The binder covers a mostly helical surface of a DUF4364 family protein from Eubacteriales, along with nearby loops.

Target sequence: MAGFAFIHGELDIKLFLIYVLSKLPNPIDRNELIGICSVDGGVGWFEFAEFLEELVKTGHVEKLKDNRYMISEEGKQAAETTKTGVPFSVRMKADLAINEVAKRMRRDAAIESEIEEDPEGGTKLRLALSDSKGEILKLELLSSDEKTAKSMSSYFRKYAEEVYMNIVEILLTEETEKKMRKKEEKTNADKDTQGL

Starting binder: MDERLRRELRANQEAYVEEAERLFERYAEAGYPPPAIIWRYRDDGSIEGATLLGEFVSEAARRLVRRDVEAHNRIIREHAERLRRR

Predicted structure:
């Protein structure tokens, strides 16, 4: 138990939960939160789940739709005043996990997809991708059924940047062909002089 | 029944921690921090998988995590089977 698992007991678990929540940019799914908090190894899924719900009851954590959680204003204040109550080595491991999840959360927030059923038939799929400069891609597609729209939406959420780059590449086809022609002309000219 | 499940998961976690401490002490001797481990839980408490993050992640660490996932999920599965027999 020495040297690795530092989180024990109700207070330590609650302090660690609000520490992690206070550093996340967006609400998080319960099981993902518990997965991050388990980096210490001394406390398991069952105990984190129990004390998370107690933090909701005390108003330090807000429970949202779809089993998502976020820090409350009271929780933010508690996290700041109790920050040093979480061991440094635990904070370092947690920060690695938090940063990884926060990157994904920021990426997911940059990607939008909506499916709208048309009563007249067909399904509309709206896709958007943003970066630090704003929205760089916005698409609206008509799909024949909801299943196909959901498949395209799922793919876009996974590969949005790749979709964007492929669209740009396709739209630049004529310019790419011009560049390839000029490169071939230069290569052939070099071969002609080389034969000399 | 919840109390039995809690005890079994706790015992498994303690066994995992004991093995992890030995392994990651060897990391420290070699100059590496232990990896951070993000567990991906399902709603029933079973583990879908884990992500290991760090400067160095050995095959021994990957095996340790896989064994823990298997042991943890066995406890969850056996508990579910006990509930269905009632």
């Amino acid at each position: 138990m020495a040297g690795f698992a530092f989180i024990h007991g109700e207070l330590d678990i609650k302090l660690f939960l609000i520490y992690v929540l206070s550093k996340l940019p967006n609400p998080i799914d319960r099981n993902e939160l518990i997965g991050i908090c388990s980096v210490d190894g001394g406390v398991g899924w069952f105990e984190f789940a129990e004390f998370l719900e107690e933090l909701v009851k005390t108003g330090h954590v807000e429970k949202l739709k779809d089993n998502r959680y976020m820090i409350s204003e009271e929780g933010k204040q508690a996290a700041e005043t109790t920050k040093t109550g979480v061991p440094f080595s635990v904070r370092m491991k947690a920060d690695l996990a938090i940063n990884e999840v926060a990157k994904r959360m920021r990426r997911d927030a940059a990607i939008e997809s909506e499916i709208e059923e048309d009563p007249e038939g067909g399904t509309k799929l709206r896709l958007a991708l943003s970066d630090s400069k704003g929205e760089i891609l916005k698409l609206e597609l008509l799909s024949s059924d909801e299943k196909t729209a959901k498949s395209m939406s799922s793919y876009f959420r996974k590969y949005a940047e790749e979709v964007y780059m492929n669209i740009v590449e396709i739209l630049l086809t004529e310019e790419t062909e011009k560049k390839m022609r000029k490169k071939e002309e230069k290569t052939n000219a070099d071969k002609d002089t080389q034969g000399l | 029944m919840d109390e039995r499940l809690r005890r079994e998961l706790r015992a498994n976690q303690e066994a995992y921690v004991e093995e992890a401490e030995r392994l990651f002490e060897r990391y420290a001797e070699a100059g590496y921090p232990p990896p951070a481990i993000i567990w991906r839980y399902r709603d029933d408490g079973s583990i879908e998988g884990a992500t290991l993050l760090g400067e160095f992640v050995s095959e021994a660490a990957r095996r340790l995590v896989r064994r823990d996932v298997e042991a943890h999920n066995r406890i969850i599965r056996e508990h579910a089977e006990r509930l269905r027999r009632r």

The binder's first helix lies along the target's Phe4, Gly41 and Phe46, while its first strand runs past the target's Gly35 and Ala97. All structures and effects on binding here are computed, and none has been measured. Each mutant is compared with its parent, the best binder so far.

## Mutant 1: D43E and L53V

The binder's Asp43 hydrogen-bonds to target Asn31, and Leu53 rests against target Glu100. What do D43E and L53V do?

Prediction: Binding is weaker. Both contacts survive, but Glu43 sits near the target's Asp29, so charge repulsion may contribute.

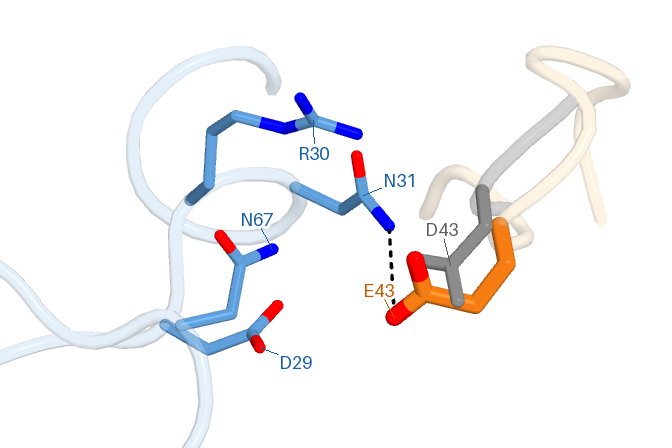
D43E near target Asp29 and Asn31, with the old side chain gray, the new one orange and target residues blue. In every panel, a dashed line is a polar contact in that particular model; the description keeps to bonds found in a majority of the models.

## Mutant 2: Q13N

The binder's Gln13 hydrogen-bonds to the backbone of target Gly41. What happens when Q13N shortens it?

Prediction: Binding is about the same. Asn13 bonds to the target backbone at Gly41 and Gly42, so either amide seems to serve.

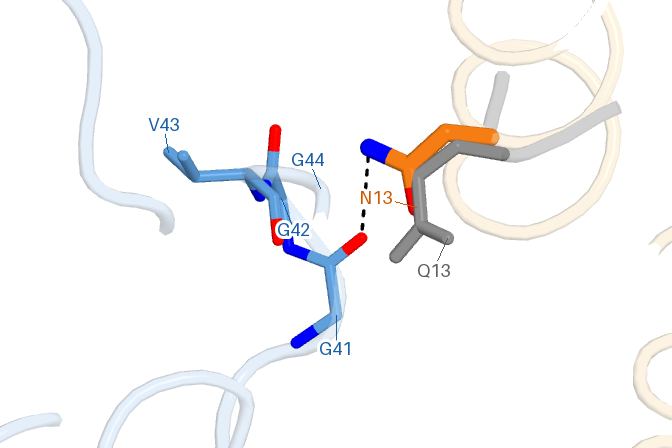
Q13N beside target Gly41 and Gly42.

## Mutant 3: Q13W and F24L

How do Q13W, at that same Gly41 contact, and F24L, which replaces a ring lying against target Phe4, affect binding?

Prediction: The mutant binds far worse, with no reliable placement on the target. Losing the amide, the ring pairing or both could be responsible.

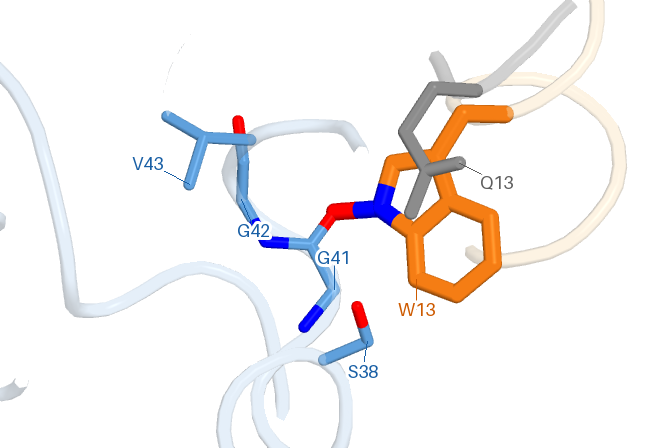
Q13W near target Gly41 and Val43.

## Mutant 4: D2E and Y41R

The binder's Asp2 has no lasting target contact, while Tyr41 nestles against target Asn31, Ile34, Gly35 and Trp45. What follows from D2E with Y41R?

Prediction: Binding is much weaker, and the complex is poorly defined. Tyrosine's contacts make Y41R the likelier cause, though it is not tested alone.

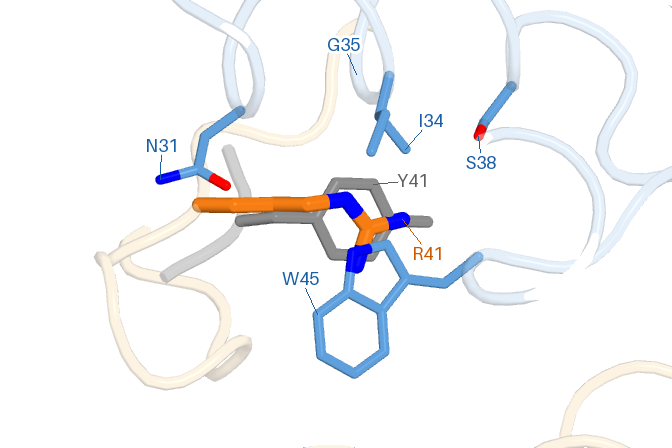
Y41R among target Asn31, Ile34, Gly35 and Trp45.

## Mutant 5: Y41H

What does the smaller ring of Y41H do in the site that the binder's Tyr41 fills?

Prediction: It weakens binding greatly. His41 still touches target Asn31 and Trp45 but loses Ile34 and Gly35, suggesting that this patch needs a larger, less polar ring.

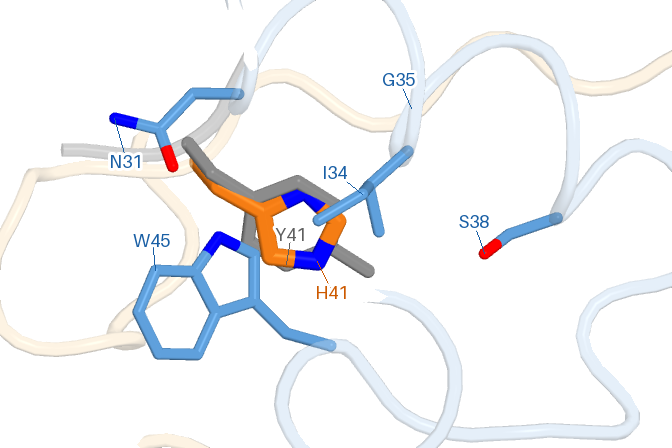
Y41H with target Asn31, Ile34, Gly35 and Trp45.

## Mutant 6: I37K

The binder's Ile37, in the first strand, only grazes target Gly35 and Val39. What is the effect of I37K?

Prediction: This is a much poorer binder. Lys37 brushes the same residues and target Ser38, which explains little. Isoleucine may help hold the strand in shape.

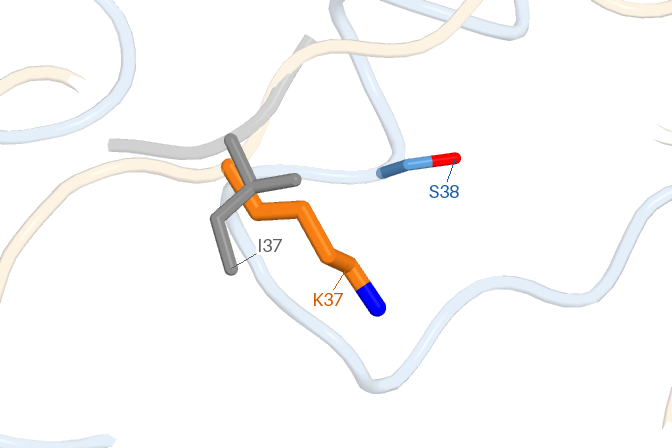
I37K beside target Ser38.

## Mutant 7: W39R

The binder's Trp39 leans on target Ser38 and forms a backbone-to-backbone hydrogen bond with target Gly35. How does W39R compare?

Prediction: Binding is essentially unchanged. Arg39 stays against Ser38 and hydrogen-bonds to it, perhaps offsetting the lost Gly35 bond. The parent is kept.

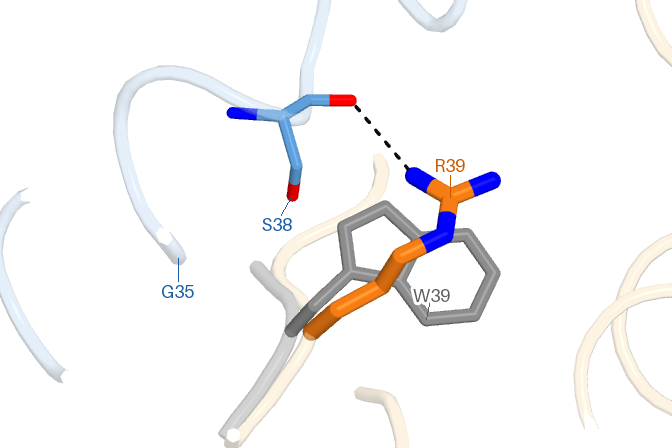
W39R with target Gly35 and Ser38.

## Mutant 8: P35V and Y41H

The binder's Pro35 skims target Lys93 from a loop. What happens when P35V accompanies Y41H, at the target's Trp45 patch?

Prediction: The pair binds far more weakly and finds no dependable position. Y41H alone has a large predicted cost, so valine's role is unclear.

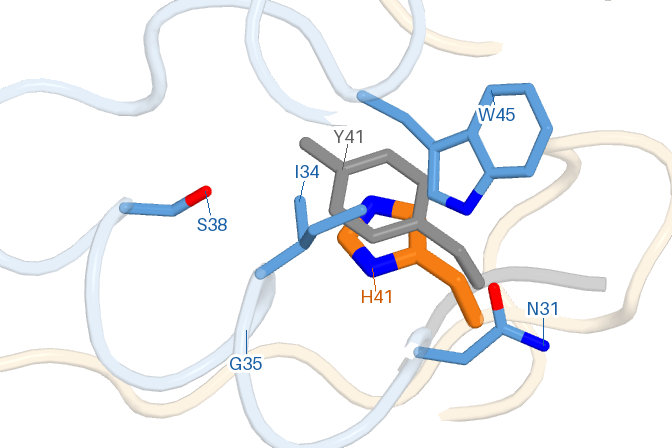
Y41H near target Asn31, Ile34 and Trp45.

## Mutant 9: A36E and I38V

In the binder's first strand, Ala36 touches target Lys93 and Leu96, and Ile38 touches target Ala97 and Glu100. What do A36E and I38V bring?

Prediction: Binding is far weaker, with no clear arrangement of the chains. Glutamate may be too large or polar here, or valine may leave a gap.

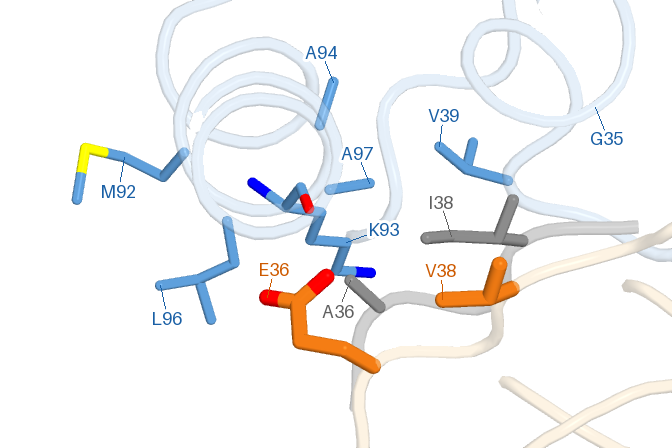
A36E and I38V facing target Lys93, Leu96 and Ala97.

## Mutant 10: I38T and D43E

How does the binder fare with I38T, against target Ala97 and Glu100, plus D43E, at the hydrogen bond to target Asn31?

Prediction: It binds much worse, and its placement is uncertain. Threonine offers less nonpolar surface than isoleucine, but D43E may share the responsibility.

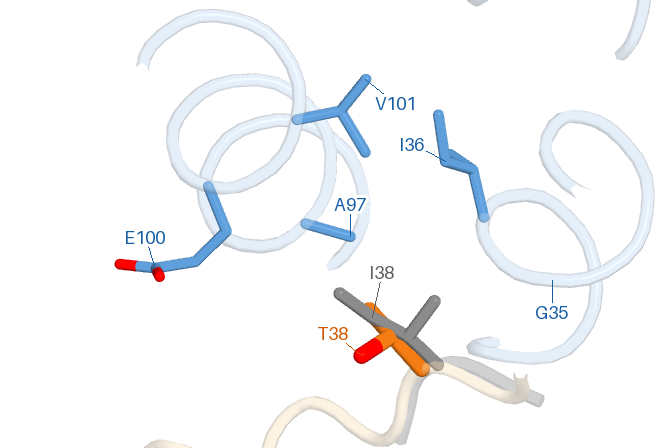
I38T near target Ile36, Ala97 and Val101.

## Mutant 11: Y41E

Y41E puts an acid where the binder's tyrosine meets target Ile34 and Trp45. What results?

Prediction: Binding weakens sharply, and no convincing complex emerges. As with arginine and histidine, the likely problem is losing a broad aromatic face against a largely nonpolar patch.

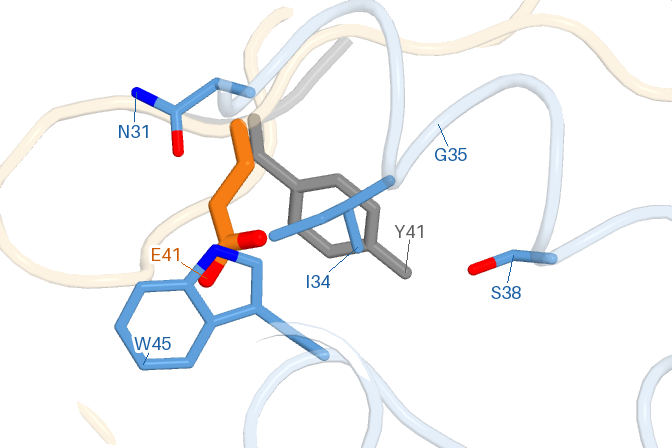
Y41E laid onto the parent's pose, near target Ile34 and Trp45.

## Mutant 12: E21S and D44Y

The binder's Glu21 lies against target Met1 and Phe4 and hydrogen-bonds to the Met1 backbone; Asp44 barely reaches target Trp45. What do E21S and D44Y change?

Prediction: The mutant is a far poorer binder, without a settled position. Serine may be too short for those contacts, or tyrosine may disturb the binder's loop.

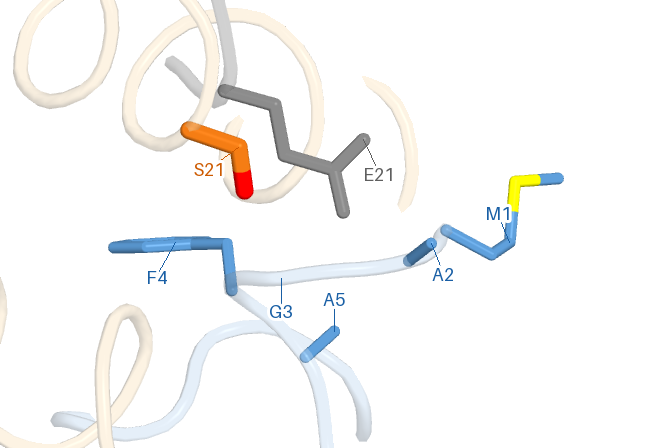
E21S laid onto the parent's pose, near target Met1 and Phe4.

## Mutant 13: I38L

I38L keeps the side chain's size but moves its branch point. How does that play out where the binder's Ile38 meets target Ala97 and Glu100?

Prediction: The mutant binds more tightly. Leu38 keeps both contacts and adds target Ile36 and Val101, apparently filling the nonpolar space between two helices more fully. This becomes the parent.

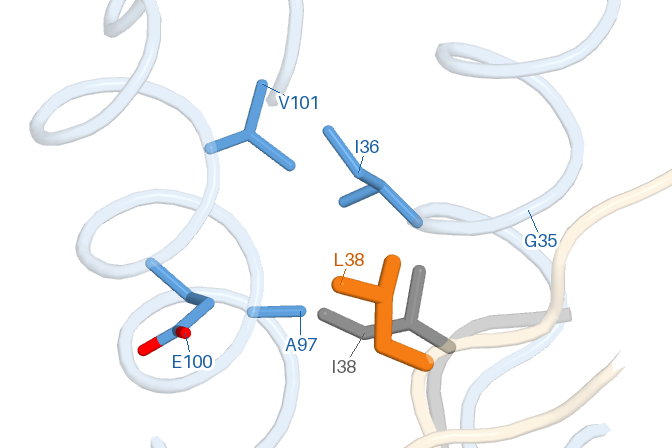
I38L among target Ile36, Ala97, Glu100 and Val101.

## Mutant 14: Q13W and L53E

In this parent, Gln13 hydrogen-bonds to the target backbone at Gly41, Val43 and Gly44, and Leu53 lies on target Leu96 and Glu100. What do Q13W and L53E do?

Prediction: They weaken binding greatly, leaving the docking uncertain. Tryptophan lacks glutamine's amide, and Glu53 could be repelled by Glu100.

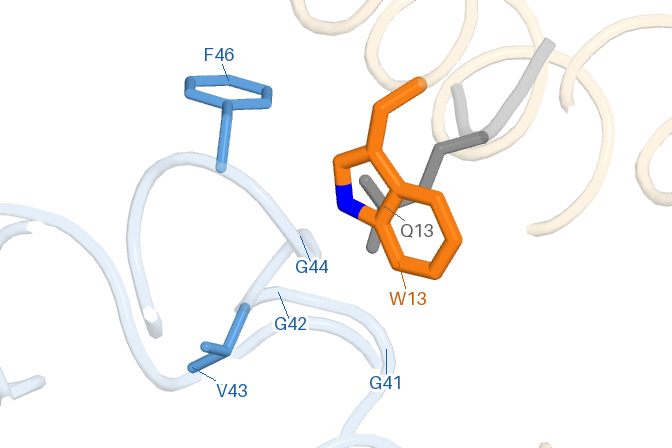
Q13W near target Gly41, Val43 and Gly44.

## Mutant 15: Q13W and W39K

The binder's Trp39 here hydrogen-bonds to target Gly35 and Ser38 and rests on Ser38. How does W39K fare together with Q13W, at the target's Gly41 loop?

Prediction: Binding is weaker. Trp13 touches target Phe6, Gly41 and Gly42 but keeps only the Gly41 hydrogen bond, while Lys39 retains only its backbone bond to Gly35. The binder's Ala20 also loses target Phe4. Either mutation could contribute.

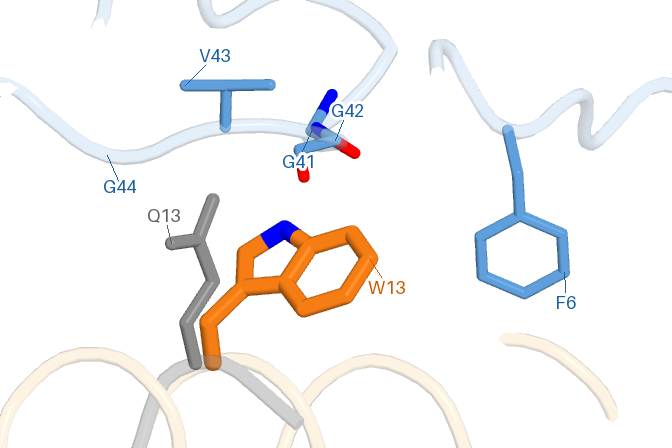
Q13W with target Phe6, Gly41 and Gly42.

## Mutant 16: A36T and D68Q

The binder's Ala36 contacts target Lys93 and Leu96, while Asp68, in the second helix, has no regular target partner. What comes of A36T with D68Q?

Prediction: The pair strengthens binding. Thr36 touches target Val39 and Lys93, and Gln68 still makes no steady contact. The binder's Tyr16 gains target Phe4, while its Arg6 loses a salt bridge to target Glu50. Threonine suits strands and may fit this gap well, but its effect is not isolated. Both mutations are carried forward.

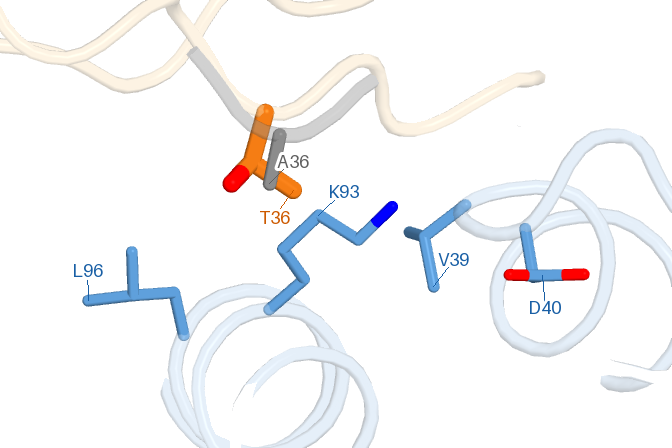
A36T near target Val39, Lys93 and Leu96.

## Mutant 17: R42L

The binder's Arg42, in a loop, makes only glancing contact with target Asn31. What does R42L do?

Prediction: It binds worse. Leu42 merely brushes target Asn31 and Trp45. Elsewhere, the binder's Arg6 regains its salt bridge, while Val17 loses target Gly41 and Leu38 loses target Glu100. These shifts offer no clear cause.

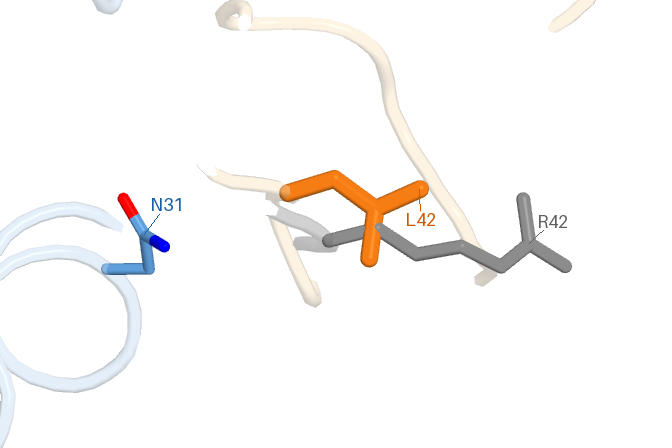
R42L beside target Asn31.

## Mutant 18: W39F and T51E

The binder's Trp39 rests on target Ser38, and Thr51 has no consistent target contact. What is the effect of W39F with T51E?

Prediction: Binding stays about level, so the parent remains. Phe39 keeps the Ser38 contact and hydrogen-bonds to it through its own backbone, while Glu51 finds no steady partner. Tryptophan itself seems dispensable here.

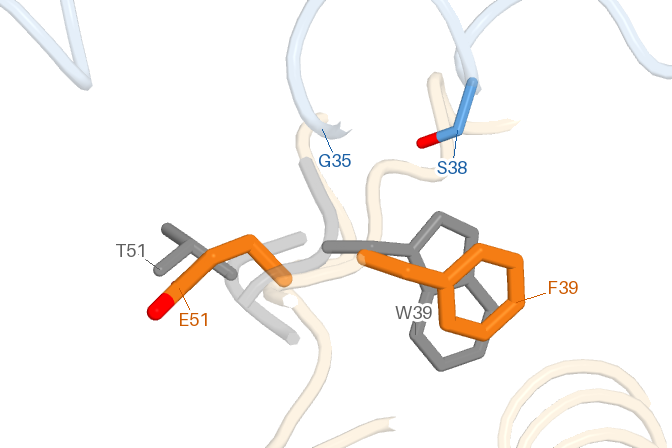
W39F and T51E, with target Gly35 and Ser38.

## The overall best

Mutant 16, carrying A36T, I38L and D68Q, is predicted to bind far better than the starting design, and its interface is modelled with confidence.

Final binder: MDERLRRELRANQEAYVEEAERLFERYAEAGYPPPTILWRYRDDGSIEGATLLGEFVSEAARRLVRRQVEAHNRIIREHAERLRRR

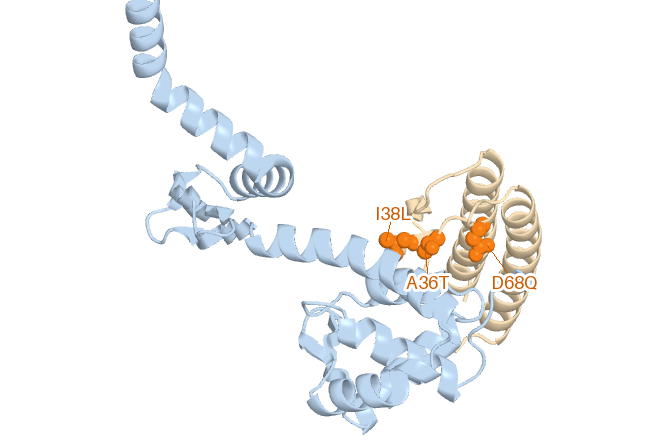
The final complex, with the target pale blue, the binder pale orange and the mutated side chains as orange spheres.

## What this target wants

The predictions favor a large aromatic at binder position 41, with tyrosine covering target Asn31, Ile34, Gly35 and Trp45. At 38 they favor leucine, which reaches target Ile36 and Val101. Position 36 appears to suit a compact side chain, with threonine present in the best design. Position 39 accepts tryptophan, arginine or phenylalanine, all of which keep contact with target Ser38.

Along the binder's first helix, either glutamine or asparagine at 13 can hydrogen-bond to the target's glycine-rich loop. In the final model, Tyr16, Val17, Ala20, Glu21 and Phe24 surround target Phe4, Leu5 and Leu9 meet target Phe46, and Arg10 pairs with target Glu47, although none of these is tested alone.

The predictions argue against histidine or charged residues at 41, lysine at 37 and leucine at 42. Tryptophan at 13, valine or threonine at 38, glutamate at 36 or 43, and replacing Leu53 also look unfavorable, though each is seen only alongside another mutation.